# Tuning a minibinder against a grass protein kinase

The target is a non-specific serine/threonine protein kinase from the grass family, Poaceae, and the sequence may cover just one domain.

Target sequence: MLVDETTEPMALPLSLLEYITNDFSGDREIGRGGFAVVYKGTIGDWAVAVKRLSNAFMDDKEFHREVQCLMRVKHKNVVRFLGYCADRQGSMEAYNGKLVMADVHQRLLCFEYIPKGSLDKYITDAYRGWRTCYKIIKGICEGLQFLHENHIIHLDLKPANILLDDSMAPKITDFGLSRCFDENQSRDITKTILGTMGYLAPEFREGGVITPSADLYSLGVIIIEILTRQKG

Starting binder: MRKGYRLIDERELFIRAGDREYLLLLREYESRSGNRYFVLWTATAPVEGRTLTLQAETRDRREAERAAAHVAARLRR

Here is the predicted structure of the unmutated complex.
């Protein structure tokens, strides 16, 4: 099964993802966070990023939500989603001298590989000129506009979730907290407030109000950080 | 268990939530070359006749401990 730039995202077998990452080898690791470890892999001539999610921090509902959002997006300023894996296998484990059944879930997402990493590594770069700042800001704005036009609110927009390609073009990533709305739905209210301090809109932080304005607040913080060359 | 690794440490934590008791089982493995990895399991106690459920697998001790703390807090709710 070949995955190329024109192919729709699809279910990927776990054995493929194991093969292309050399069984999730530590020397293939390119990033990690609280919910996932990201590995570099290769499919044919294409480099890919394989995000292996932790069951401790994510259940099926959250995984399903992220996949549903990702299936709806394709834009030059959004990291291209290539496919997903939800694998469940039974095995036997030794415990207290007896064999006990074990249930092993694997939840993975596969994306295009973005070589320069995240924007947060470049915020304080003294050599970044005006043209590069403008390119980054414009690209983030265009990507976010695309998401909002497609009824997706990101809810965790920050420099660590903006990747940069070889030309310093920005790509929005990490839809684990995103909400996908139907065309007839204009907002939502949540009792669970998740995200990153410093980037959360007041109405979301205080009242759980989910509208596109929540992302616009986060974008404003990011733009200030880019222009001032200061985190935070 | 990964091939070429052996169990070198195992910690058990029993968590009571209402009328149920849960086991968190954190295992540490080492290869012949000294590489380490950690596996976190959960089960309803008693474990016999029940299923261990994988919660995390990582090469980073701190991530394994954070996962264990997070799962413990979730179970106590």

Every structure and binding effect here is a computed estimate, and none has been measured.

## 1. R27E, E63Q and R74Y

The starting design is our first reference, the best binder so far. Its Arg27, on strand 2, forms a salt bridge with the target's Glu93 and a hydrogen bond to the Ala94 backbone. On its helix, Glu63 pairs with target Arg32, and Arg74 bonds to the backbone of target Ala56.

With all three changes in place, the binder is predicted to bind worse, so they are dropped. Gln63 still rests against target Arg32 without the salt bridge, while Glu27 and Tyr74 find no steady partner. Putting an acid near target Glu93 may hurt, but the effects cannot be separated.

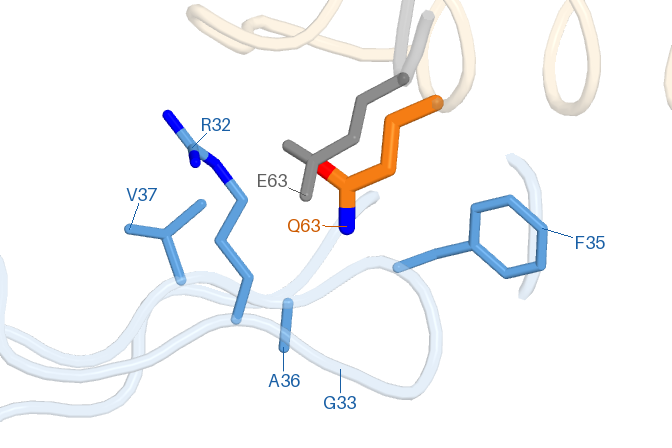
E63Q near target Arg32, Phe35 and Val37, with the old side chain in gray, the new one in orange and target residues in blue. These views use one predicted model apiece and draw its polar contacts as dashes; the discussion ignores those that don't recur across predictions.

## 2. M1K

The binder's first residue, Met1, sits in a loop and only grazes the target's Glu93.

In this model, M1K appears to leave the binder far worse at binding, and Met1 stays. The variant has no reliable placement on the target. A lysine near a glutamate sounds attractive, and the contacts do not explain the drop.

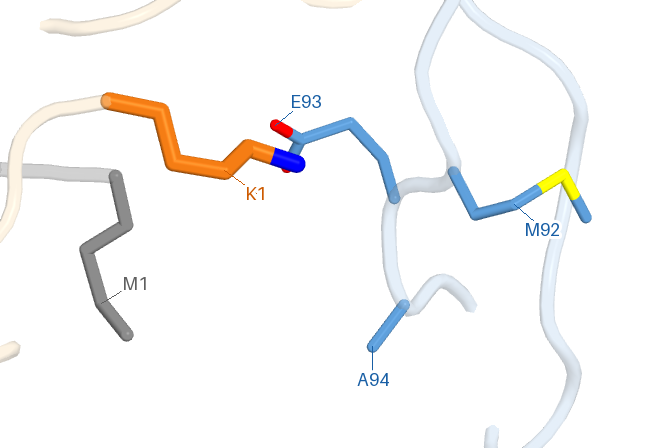
M1K laid onto the reference pose, beside target Met92, Glu93 and Ala94.

## 3. E48K

This change reverses the charge of binder Glu48, a loop residue that brushes the target's Lys98.

The variant is predicted to be roughly neutral for affinity, and the reference stands. Lys48 makes no lasting contact, so this position probably lies too far out for its charge to matter much.

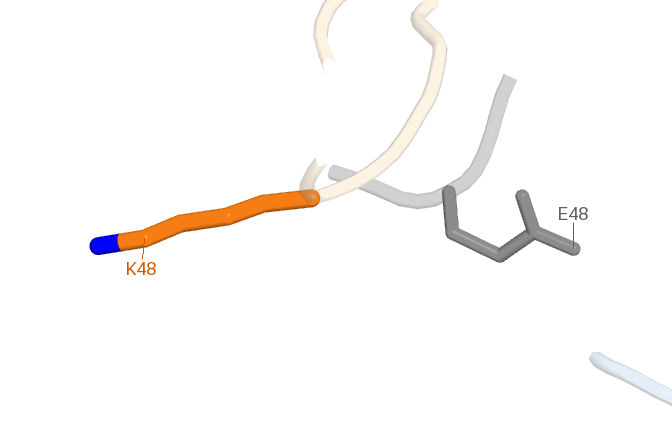
E48K, with the earlier binder laid onto the new pose and no target residue near enough to be drawn.

## 4. R74K

On the binder's helix, Arg74 donates a hydrogen bond to the backbone of target Ala56.

With lysine there, the binder is expected to bind about as well, and the change is not kept. Lys74 makes the same bond, as one might expect of another long, positively charged donor.

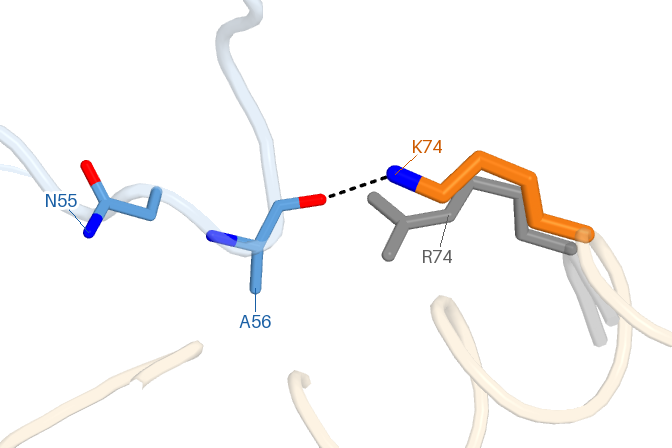
R74K beside target Asn55 and Ala56.

## 5. A56Q and T58G

Both positions are on the binder's strand 4, which pairs with the target's backbone. Binder Ala56 lightly touches target Ser54, and binder Thr58 just reaches target Arg32.

The pair leaves modelled binding far worse and is discarded. No dependable pose emerges. Glutamine may crowd a tight spot, or glycine may loosen the strand, since it favors sheets much less than threonine does.

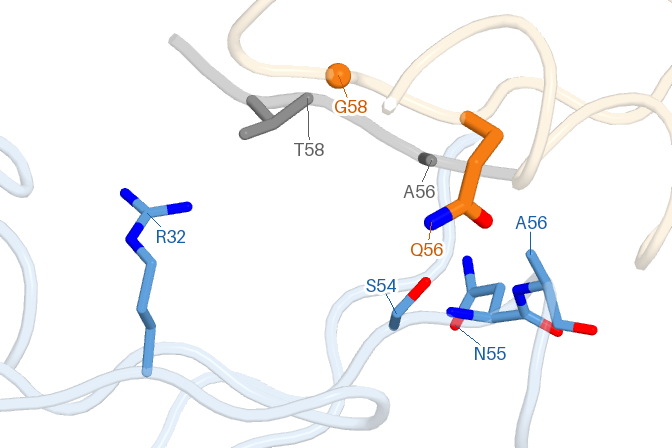
A56Q and T58G laid onto the reference pose, near target Arg32, Ser54, Asn55 and Ala56.

## 6. L54V

Also on strand 4, binder Leu54 makes backbone hydrogen bonds with the target's Asn55 and Asp103 and leans on Val104.

L54V is predicted to reduce affinity, so leucine stays. Val54 keeps those contacts, but nearby binder Leu52 loses touch with target Glu93. Perhaps the shorter, branched side chain shifts the local packing.

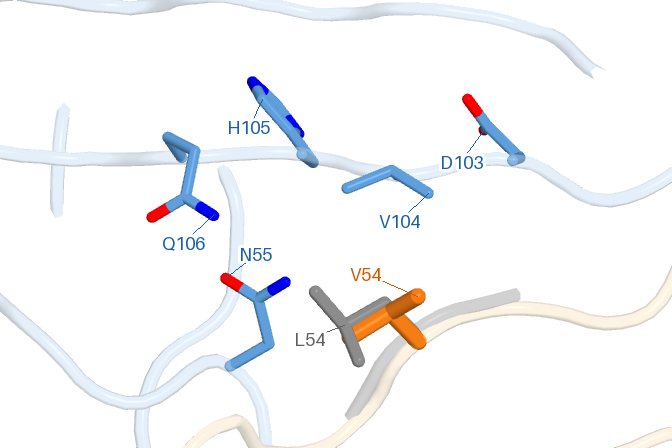
L54V with target Asn55, Asp103 and Val104.

## 7. E63Y

This change puts an aromatic ring in place of binder Glu63, the helix residue that forms a salt bridge with target Arg32.

With Tyr63, the binder is predicted to bind better, and it becomes the reference. The tyrosine nestles against the target's Ala36, Val37, Ser54 and Phe57, and hydrogen-bonds to Ser54 and the backbones of Phe35 and Ala36. The binder's Arg2, Gln55 and Arg59 also gain bonds to the target backbone. A ring with a polar tip seems to suit this partly greasy patch, probably offering more than an exposed charge pair does.

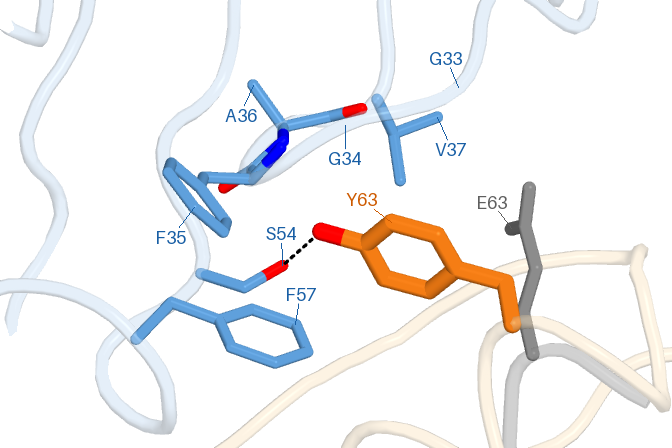
E63Y among target Phe35, Ala36, Val37, Ser54 and Phe57.

## 8. R66T and R74I

Two arginines on the binder's helix give way to shorter residues. Arg66 lies against target Phe57, and Arg74 bonds to the backbone of target Ala56.

In this model, the pair appears to weaken binding, and neither change is kept. Thr66 still meets target Phe57, but Ile74 has no steady contact, and binder Gln55 and Arg59 lose their recently gained bonds. Both new residues branch close to the backbone, which helices tend to dislike, though the cause is not isolated.

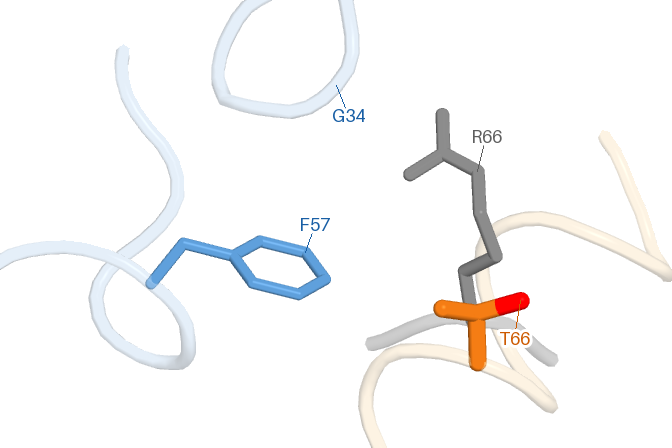
R66T near target Gly34 and Phe57.

## 9. L25A, R27L and Y63Q

In the reference, binder Leu25 sits against target Tyr95, and binder Arg27 holds target Glu93 and Ala94. Binder Tyr63 fills the patch between target Ala36 and Phe57.

This variant is computed to lower affinity sharply and is set aside. The model cannot place it with confidence. Removing the ring at 63 is a likely contributor, given variant 7, but trimming Leu25 or replacing Arg27 could also matter.

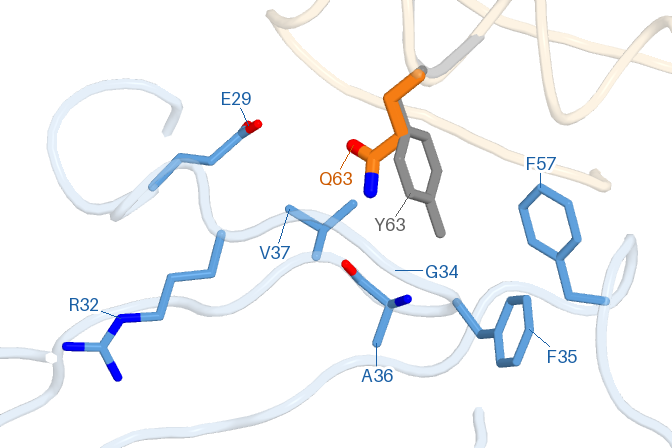
Y63Q laid onto the reference pose, near target Phe35, Ala36, Val37 and Phe57.

## 10. Y29F, R50M and R74I

The binder's Tyr29, on strand 2, skims target Glu93, and its loop residue Arg50 skims target Val100 and Met101. Binder Arg74 again has its bond to target Ala56.

With these changes, predicted binding is about the same, so the reference holds. Met50 settles against target Tyr95 and Val100, while binder Val47 loses Tyr95, which may amount to an even trade. Phe29 and Ile74 have no stable partners. The Arg74 bond thus looks dispensable here, casting some suspicion on R66T in variant 8.

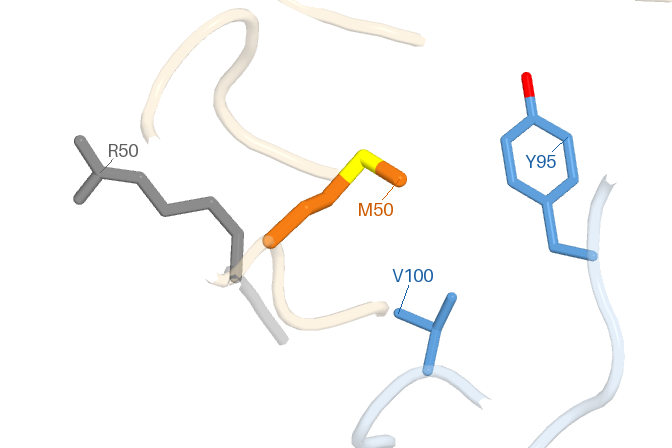
R50M beside target Tyr95 and Val100.

## 11. R27N, T44E and R59H

Binder Arg27 forms its salt bridge with target Glu93, while Thr44, on strand 3, has no regular contact. In the loop before the binder's helix, Arg59 bonds to the backbones of target Gly26 and Glu29.

Together, the changes appear to improve modelled binding, giving a new reference. Asn27 and Glu44 make no steady contact, His59 rests on target Gly26, and binder Arg66 gains a bond to the backbone of target Gly33. These contacts do not clearly explain the gain, but the salt bridge from position 27 is evidently not required.

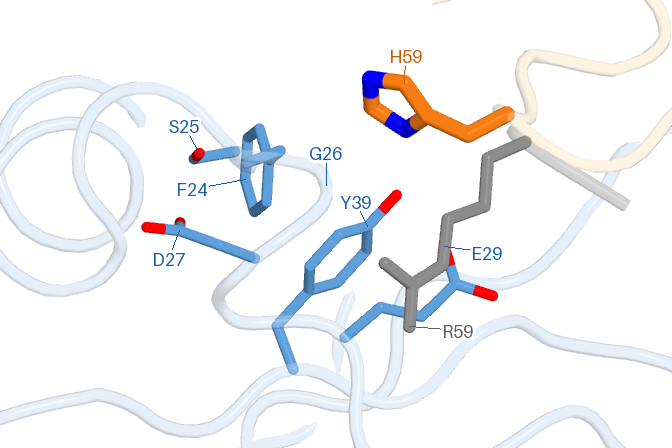
R59H near target Gly26, Glu29 and Tyr39.

## 12. E48D, Q55M and R66P

Binder Glu48 grazes target Lys98, and binder Gln55 pairs backbone to backbone with target Asn55 and Ala56. Binder Arg66 bonds to the backbones of target Gly33 and Gly34 and lies on Phe57.

The variant is predicted to cut affinity heavily and is dropped. Asp48 gains a salt bridge to target Lys98 and Met55 keeps the backbone pairing, but Pro66 loses the glycine bonds and hardly reaches Phe57. Binder Tyr63 also loses its bond to target Ala36. Proline, which disrupts helices, is the natural suspect, though it is not tested alone.

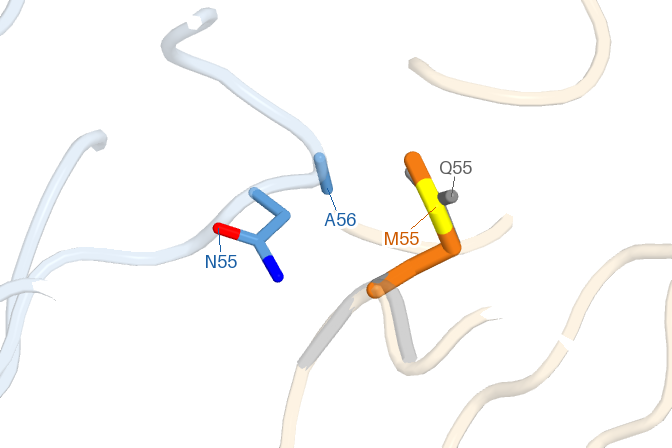
Q55M beside target Asn55 and Ala56.

## 13. Y5W and Y29K

Binder Tyr5 sits in a loop with no consistent target contact, and binder Tyr29 only brushes target Glu93.

With both changes, the binder is expected to bind better and takes over as the reference. Lys29 forms a salt bridge with target Glu93, which has lacked one since R27N. Trp5 just touches target Asp23, while binder Lys3 now pairs with target Glu18 and Asp23. The new charge pairs offer a likely explanation, but neither change can take sole credit.

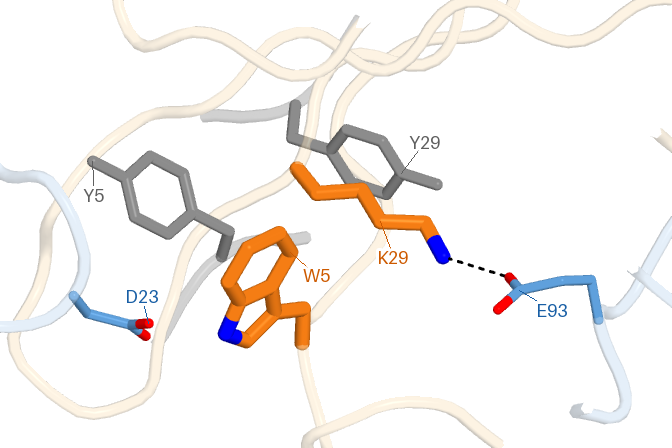
Y29K and Y5W with target Glu93 and Asp23.

## 14. H59R

This change restores the original arginine. In the current reference, binder His59 fits against the target's Gly26, Glu29 and Tyr39 and hydrogen-bonds to Glu29.

In this model, the reversal leaves binding far worse, so histidine stays. Arg59 bonds to the backbones of target Gly26 and Glu29, but loses Tyr39 and brings its positive charge close to target Arg32. Binder Lys3 also loses target Glu18. A compact, mostly neutral ring probably fits better, which suggests R59H helped in variant 11.

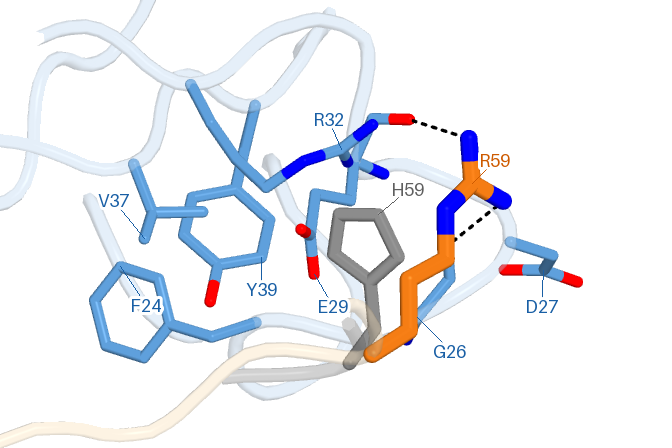
H59R among target Gly26, Glu29, Arg32 and Tyr39.

## 15. E12W and H70W

Binder Glu12, on strand 1, touches and hydrogen-bonds to target Tyr95. On the binder's helix, His70 rests against target Phe57.

The double tryptophan variant is predicted to leave affinity about level and is not adopted. Trp12 covers target Tyr95 and Asn96, and Trp70 reaches target Phe35 as well as Phe57. The added surface may be offset by lost hydrogen bonds, from binder position 12 to target Tyr95 and from binder Tyr63 to target Ala36.

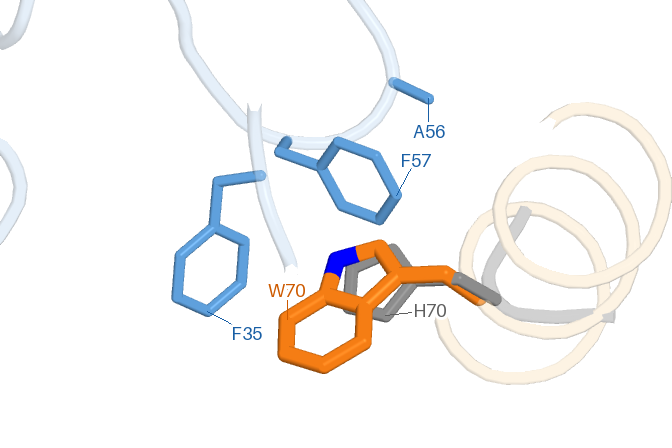
H70W near target Phe35, Ala56 and Phe57.

## The resulting design

The best design is variant 13, carrying Y5W, R27N, Y29K, T44E, R59H and E63Y. It has a confidently modelled interface and is predicted to bind far better than the start.

Final binder: MRKGWRLIDERELFIRAGDREYLLLLNEKESRSGNRYFVLWTAEAPVEGRTLTLQAETHDRRYAERAAAHVAARLRR

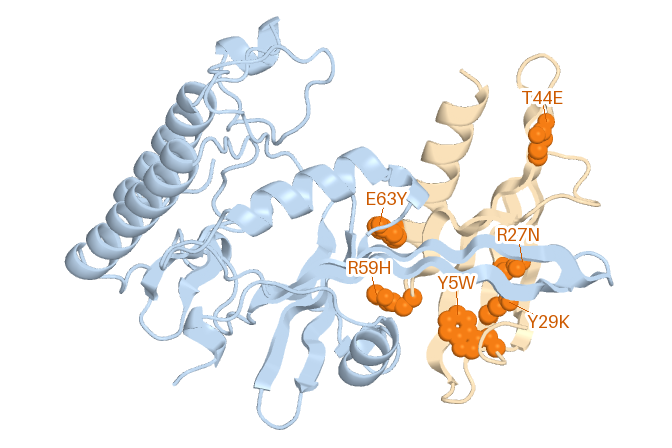
The final complex, with the target in pale blue, the binder in pale orange and side chains that differ from the start as orange spheres.

## What this target wants

The predictions favor a binder strand that pairs with the target's backbone: Leu52, Leu54 and Gln55 run along target Met101, Asp103, Asn55 and Ala56. Leucine is preferred to valine at 54. Alongside, the binder's hydrophobic Leu23, Leu25, Trp41 and Val47 cover the surface around target Tyr95, Val100 and Val104.

The best-supported choices are tyrosine at binder position 63, to pack and hydrogen-bond between target Ala36 and Phe57, and histidine at 59, beside target Glu29 and Tyr39. With less certainty, the models favor Arg66 reaching the backbone of target Gly34, and Lys3 and Lys29 facing the target's acidic Glu18, Asp23 and Glu93. Binder positions 48 and 74 look more forgiving.

The predictions argue against arginine at binder position 59 and, for unclear reasons, lysine at 1. Proline in the helix and glycine in the pairing strand look risky, though each is seen only with other changes. Extra bulk at 12 and 70 brings no predicted gain.